Biochemist: The target is an ASCH domain-containing protein from Burkholderiaceae, with this sequence: MKALSVRQPWAWLIVRPDLSGTARLAAIAAGEIKDIENRVWPTRLRGRFLVHASKAMTRAEYDDAQDPLWASGGPTIQLPPFEQLERGGIIGAATIDACIHPADRTSKWHADGQYGFHLVDVKPIPFVPCKGALQFFDVPVDVAAQLQQMHDLGAIA

The starting minibinder is: RLILRARLDPVEEFVELKERLGPYEIEMQMYLDPDGRVAVLLRAENLEDGAVDEVEVAFDANRPGEFYFEANGLELTIRYDPDTRQAEVEVIIR

Structural biologist: Every structure and binding outcome here is a prediction from a modelled interface, not a measurement.

Biochemist: The first mutant is Asp35→Asn + Val52→Leu + Glu56→Arg. Binder loop residue Asp35 hydrogen-bonds to target His101 and Tyr115. On binder strand 5, Val52 rests against target Lys55 and Ala56, while Glu56 forms a salt bridge with target Arg39 and a hydrogen bond with target Trp41. Would this variant hurt the binder's grip?

Structural biologist: Yes, it would greatly weaken predicted binding, and no reliable bound arrangement emerges. Putting a positive charge beside target Arg39 is a plausible cause, though the three effects can't be separated.

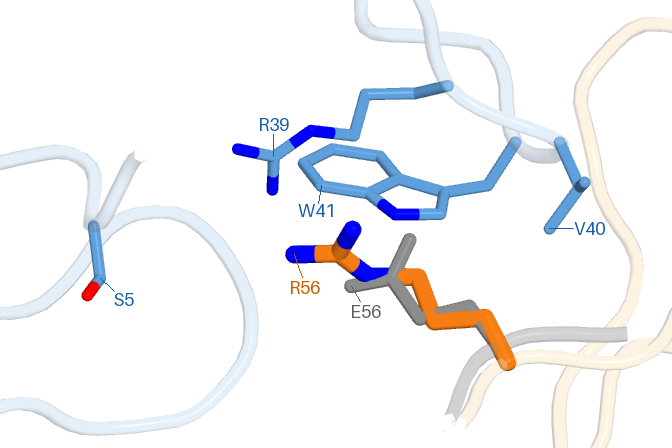
Glu56→Arg is laid onto the earlier design's pose near target Arg39 and Trp41, with the old side chain gray, the new one orange and target residues blue. Dashes in these pictures mark polar contacts in a single prediction; the discussion ignores those that don't recur across predictions.

Biochemist: Asp35→Tyr + Glu45→Pro + Glu56→Leu replaces the same two acids, plus Glu45 on strand 4, which pairs with target Lys131. Does it reduce binding?

Structural biologist: Yes, predicted binding falls sharply, with no dependable placement on the target. Both salt bridges become impossible, and proline, lacking a backbone NH, may also disrupt the strand.

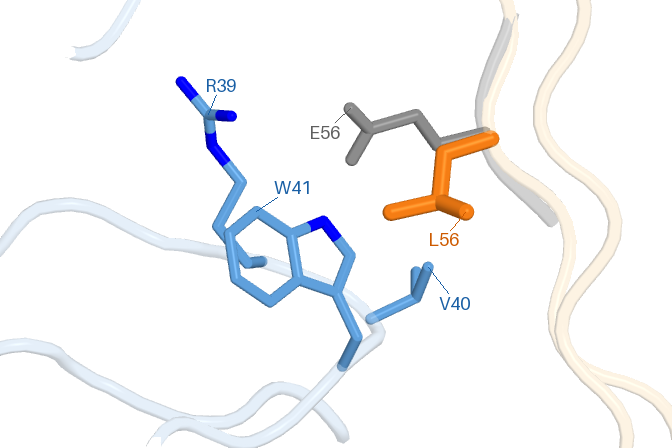
Glu56→Leu is overlaid on the earlier pose beside target Arg39, Val40 and Trp41.

Biochemist: Leu42→Met + Glu45→Phe + Val57→Asn changes that partner of target Lys131 and two strand residues that only graze the target, Leu42 at target Leu134 and Val57 at target Val40. Does the binder attach better?

Structural biologist: No, it is predicted to attach far less well, and its position is uncertain. Losing the charge pair may matter, as may putting asparagine, a poor strand former, into the sheet.

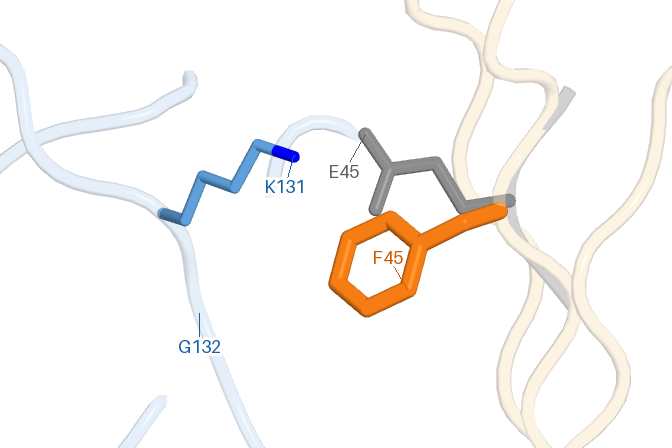
Glu45→Phe is overlaid on the earlier pose beside target Lys131 and Gly132.

Biochemist: Asp33, on binder strand 3, lies against target Pro42 and hydrogen-bonds to target Tyr115. Glu54, on strand 5, hydrogen-bonds to target Ser54. Would Asp33→Thr + Glu54→Asp hurt the grip?

Structural biologist: No, it should improve the predicted grip, so this becomes the baseline. Thr33 stays against target Pro42, and Asp54 makes a salt bridge and a backbone hydrogen bond with target Arg7. Binder Asp35 leaves target His101 to settle against Tyr115, and binder Ala58 meets target Val40. Threonine's preference for strands or the new charge pair could explain the gain.

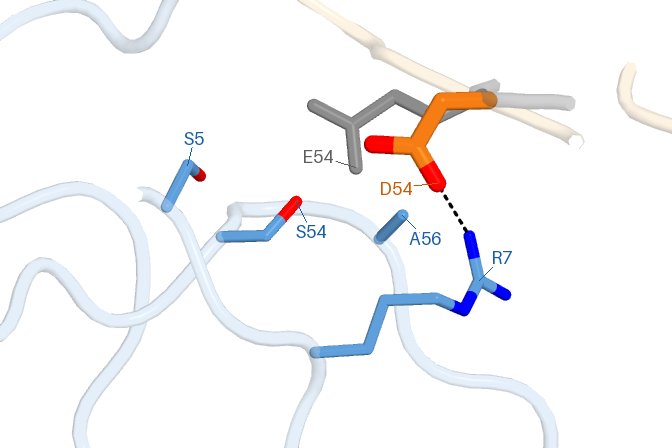
Glu54→Asp is shown with target Ser5, Arg7, Ser54 and Ala56.

Biochemist: Binder Asp35 now leans on target Tyr115, and binder Glu56 still holds target Arg39 and Trp41. Does Asp35→Ile + Glu56→Phe reduce binding?

Structural biologist: Yes, by a large predicted margin, leaving no trustworthy complex. Hydrophobic side chains probably can't stand in for the polar interactions of these acids.

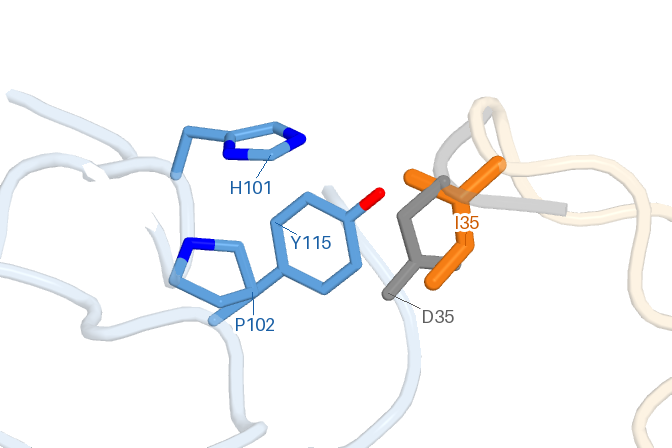
Asp35→Ile is overlaid on the earlier pose near target His101, Pro102 and Tyr115.

Biochemist: Leu41, on binder strand 4, nestles against target Trp41 and Leu134. Gly50, on strand 5, makes a backbone hydrogen bond with target Lys55. After Leu41→Tyr + Gly50→Gln, does the binder attach better?

Structural biologist: No, computed attachment is much poorer, without a clear docking position. Tyrosine may crowd the hydrophobic patch, or glutamine may resist a backbone shape that glycine allows.

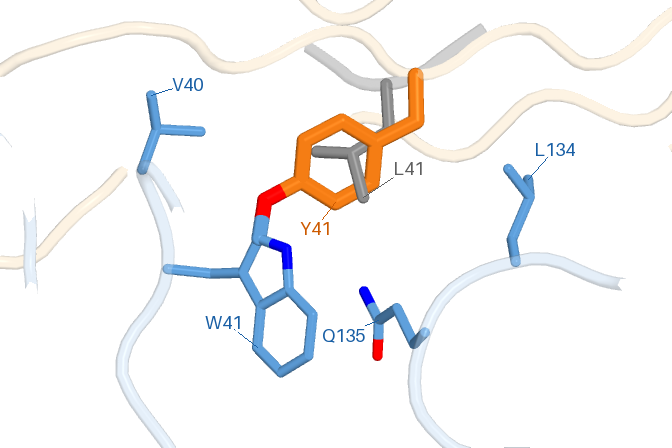
Leu41→Tyr is shown among target Val40, Trp41, Leu134 and Gln135.

Biochemist: Phe14→Leu + Asp35→Glu alters a strand 2 residue that brushes target Gln135 and lengthens the acid beside target Tyr115. Would that hurt the grip?

Structural biologist: Yes, it would weaken modelled binding. Leu14 still brushes target Gln135, while Glu35 touches and hydrogen-bonds to both target His101 and Tyr115. These contacts don't explain the decline.

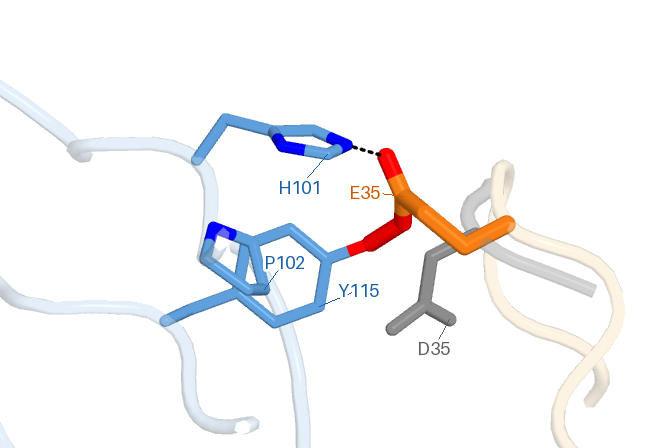
Asp35→Glu is shown with target His101, Pro102 and Tyr115.

Biochemist: Binder Tyr31, on strand 3, and binder Leu41 both press on target Trp41, with the leucine also reaching target Leu134. Does Tyr31→Leu + Leu41→Phe reduce binding?

Structural biologist: Yes, the prediction is weaker binding. Leu31 hardly reaches the tryptophan, while Phe41 spreads across target Val40, Trp41, Leu134 and Gln135. Binder Glu56 gains a hydrogen bond to the target's Val40 backbone but loses its salt bridge to Arg39, and binder Asp54 loses its backbone hydrogen bond with target Arg7. Redistributing the bulk seems to disturb the neighboring polar contacts.

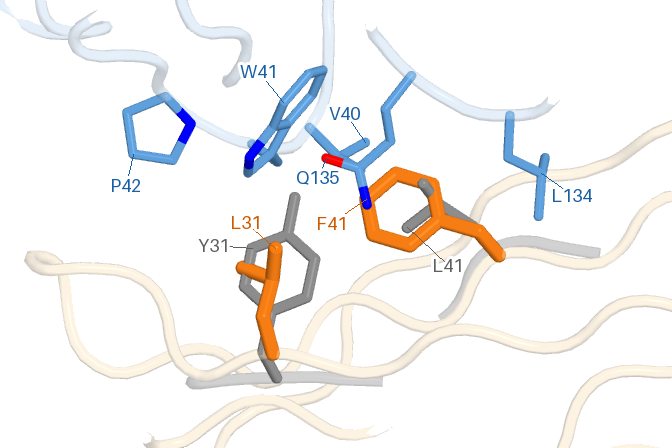
Tyr31→Leu + Leu41→Phe is shown around target Val40, Trp41, Leu134 and Gln135.

Biochemist: Gln29, on binder strand 3, touches target Leu134 and hydrogen-bonds to target Gln135, while binder Glu45 pairs with target Lys131. Is attachment better after Gln29→Trp + Glu45→Gln?

Structural biologist: No, it is expected to be far worse, and the bound geometry is unresolved. Tryptophan may be too large here, and neutral glutamine can't preserve the salt bridge.

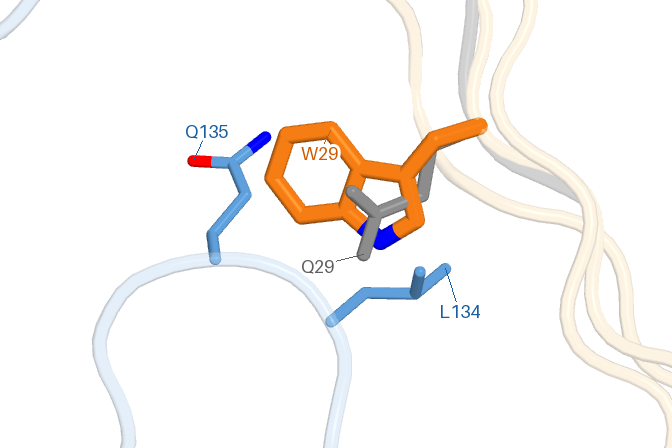
Gln29→Trp is overlaid on the earlier pose beside target Leu134 and Gln135.

Biochemist: On binder strand 4, Ala39 only skims target Val40, as Leu42 does target Leu134. Would Ala39→Leu + Leu42→Ile hurt the grip?

Structural biologist: Yes, it would severely weaken predicted binding, with no convincing fit. Such light contacts offer little explanation, although position 39 may lack room for leucine.

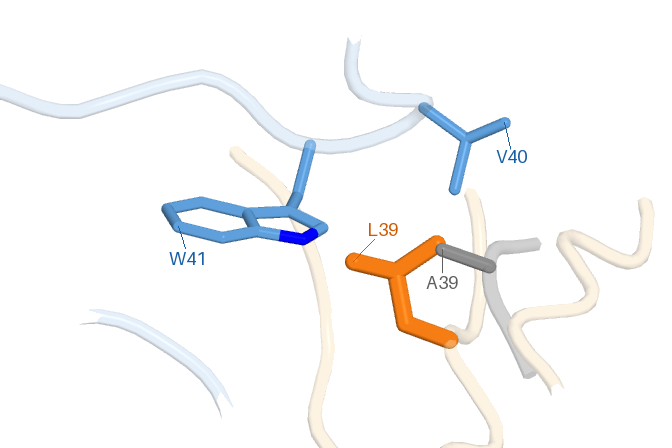
Ala39→Leu is shown beside target Val40 and Trp41.

Biochemist: Binder Asp35 sits against target Tyr115, and Ala58, on strand 5, against target Val40. Does Asp35→Phe + Ala58→Tyr reduce binding?

Structural biologist: Yes, computed binding drops steeply, and the binder can't be placed reliably. Either ring could overfill a space suited to a short side chain.

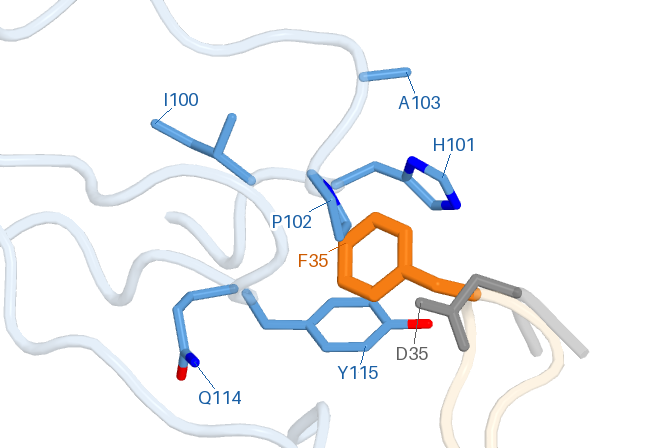
Asp35→Phe is overlaid on the earlier pose near target His101, Pro102, Gln114 and Tyr115.

Biochemist: Binder Tyr31 contacts target Trp41, and Arg37, on strand 4, hydrogen-bonds to the backbone of target Gly113. After Tyr31→Phe + Arg37→Asn, does the binder attach better?

Structural biologist: Yes, it is predicted to attach better and becomes the baseline. Phe31 touches target Trp41 and Gln135, while Asn37 has no lasting contact. Binder Leu41 also reaches target Gln135, and binder Asp35 shifts its packing from target Tyr115 to His101. Keeping the ring without its hydroxyl may suit this patch, but neither substitution is tested alone.

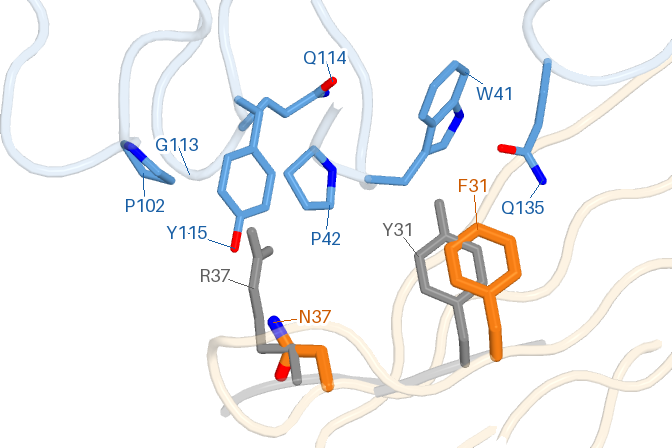
Tyr31→Phe + Arg37→Asn is shown with target Trp41, Gly113, Tyr115 and Gln135.

Biochemist: Binder loop residue Asp49 has no consistent target partner, while binder Asp54 engages target Arg7 and Ser54. Would Asp49→Thr + Asp54→Glu hurt the grip?

Structural biologist: No, predicted binding holds about steady, so the baseline stays. Thr49 finds no partner either. Glu54 lacks the salt bridge but keeps hydrogen bonds with target Arg7 and Ser54 and adds contact with Ala56, perhaps an even trade.

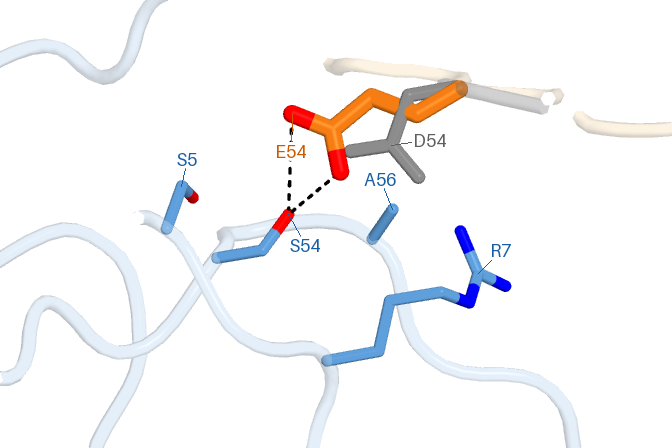
Asp54→Glu is shown with target Ser5, Arg7, Ser54 and Ala56.

Biochemist: Binder Asp35 hydrogen-bonds to target His101 and Tyr115, and Asp53, on strand 5, grazes target Ala56. Does Asp35→Lys + Asp53→Lys reduce binding?

Structural biologist: Yes, it greatly reduces modelled binding. Lys35 touches target His101 but makes neither hydrogen bond, Lys53 has no stable contact, and binder Gly50 loses its backbone bond to target Lys55. The missing bonds probably contribute, and added positive charge may be unwelcome on a target face rich in arginine and lysine.

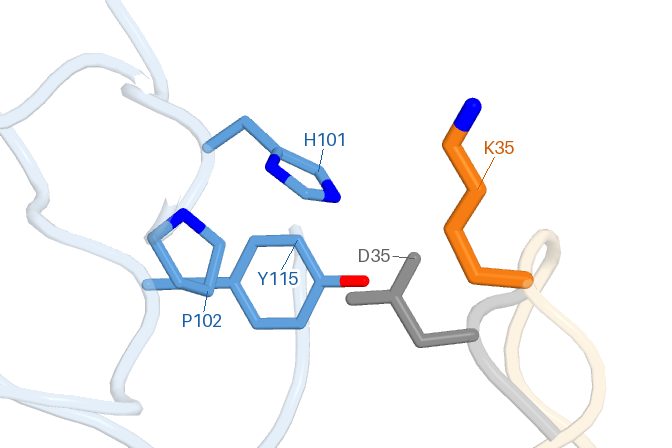
Asp35→Lys is shown with target His101, Pro102 and Tyr115.

Biochemist: Asn37→Arg + Asp49→Thr + Asp54→Glu changes two binder residues without regular target contacts, plus the acid facing target Arg7 and Ser54. Does the binder attach better?

Structural biologist: Yes, predicted attachment improves, and all three enter the baseline. Arg37 regains the backbone of target Gly113, Thr49 brushes target Lys55, and Glu54 salt-bridges target Arg7 while hydrogen-bonding to Ser54. Binder Asp35 moves from target His101 back against Tyr115. Since the other two substitutions together were neutral, Arg37 appears to make the difference, perhaps by anchoring the adjacent loop. That also suggests Phe31 drove the earlier gain.

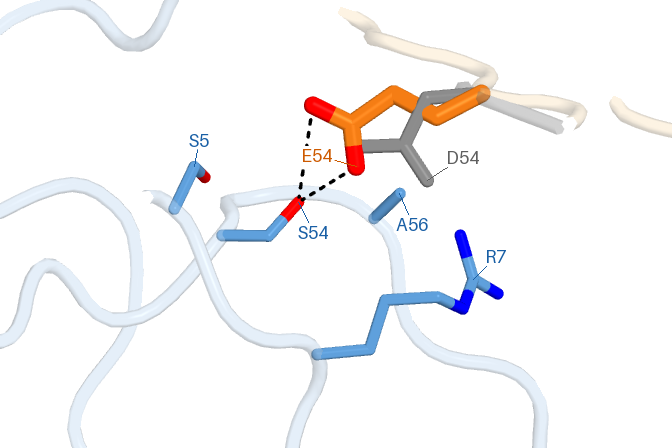
Asp54→Glu is shown beside target Ser5, Arg7, Ser54 and Ala56.

Biochemist: Arg43, on binder strand 4, lies along target Gly132, Ala133 and Leu134, hydrogen-bonding to the glycine's backbone. Binder Gln29 bonds to target Gln135, and binder Asp35 to target Tyr115. Would Gln29→Met + Asp35→Asn + Arg43→Lys hurt the grip?

Structural biologist: Yes, binding is expected to weaken. Met29 touches target Leu134 and Gln135 without hydrogen bonding. Asn35 keeps its packing and backbone bond with target Tyr115 but loses the side-chain bond. Lys43 retains the hydrogen bond, yet lies only against target Leu134. These small losses may add up.

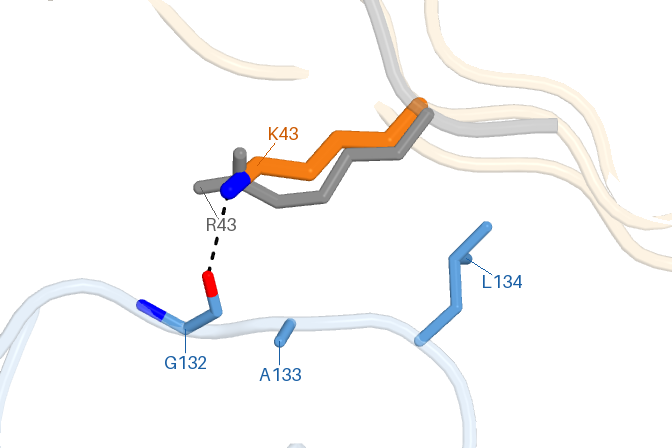
Arg43→Lys is shown along target Gly132, Ala133 and Leu134.

Biochemist: Binder Thr33 contacts target Trp41 and Pro42. In the following loop, Pro34 also meets target Pro42, and Asp35 holds target Tyr115. Does Thr33→Met + Pro34→Ile + Asp35→Tyr reduce binding?

Structural biologist: Yes, it reduces predicted binding. Met33 keeps threonine's contacts, but Ile34 and Tyr35 disengage, and binder Arg37 loses target Gly113. Target Lys131 gains a salt bridge with binder Glu25 but also sits near the like charge of binder Arg43. The loop probably loses the shape that fits the target.

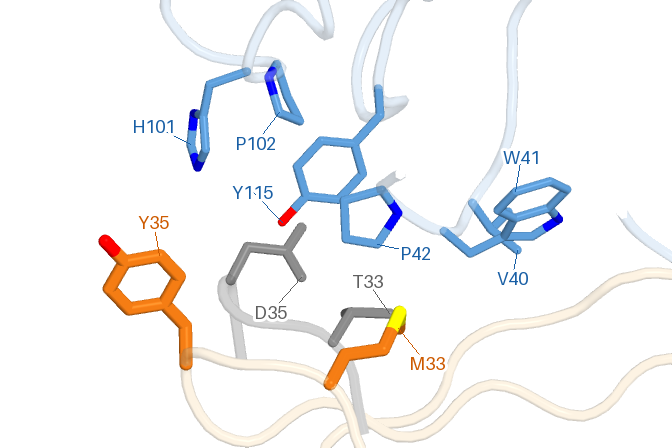
Thr33→Met + Asp35→Tyr is shown with target Trp41, Pro42, His101 and Tyr115.

Biochemist: Binder Leu41 contacts target Trp41, Leu134 and Gln135, while binder Glu56 bridges target Arg39 and Trp41. After Leu41→Tyr + Glu56→Trp, does the binder attach better?

Structural biologist: No, modelled attachment is far weaker, with no credible bound structure. Crowding around target Trp41 and removal of the salt bridge are both likely contributors.

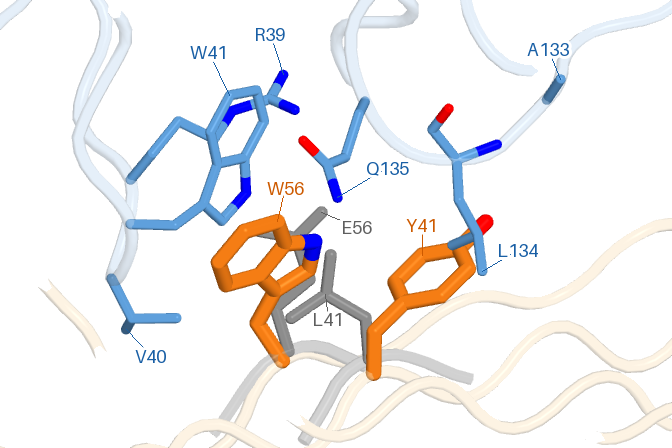
Leu41→Tyr + Glu56→Trp is overlaid on the earlier pose near target Arg39, Trp41, Leu134 and Gln135.

Biochemist: Which design comes out best overall?

Structural biologist: The baseline carrying Tyr31→Phe + Asp33→Thr + Asp49→Thr relative to the start. It is predicted to bind far better than the starting binder, with a confidently modelled interface. Its sequence is: RLILRARLDPVEEFVELKERLGPYEIEMQMFLTPDGRVAVLLRAENLETGAVDEVEVAFDANRPGEFYFEANGLELTIRYDPDTRQAEVEVIIR

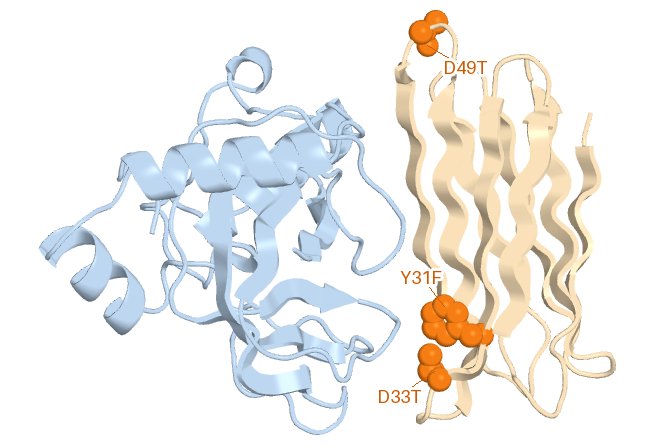
The whole final complex is shown with the target pale blue, the binder pale orange and side chains that differ from the start as orange spheres.

Biochemist: What does this target want from a binder?

Structural biologist: The predictions favor a sheet that covers target Trp41 and Leu134, with phenylalanine at binder position 31 and leucine at 41. Around them, binder Thr33 and Pro34 fit against target Pro42, binder Gln29 hydrogen-bonds to target Gln135, and binder arginines at 37 and 43 reach the target backbone at Gly113 and Gly132.

They also favor acids facing the target's positive charges: binder Glu45 for Lys131, binder Glu56 for Arg39, and either acid at binder position 54 for Arg7. Aspartate is preferred at binder position 35, beside target Tyr115, where even mutants carrying glutamate or asparagine fare worse.

The predictions argue against removing or reversing those charges, putting aromatic rings at binder position 41, or adding bulk at binder Ala39, Gly50 and Ala58. Because every mutant combines substitutions, each of these preferences remains an inference.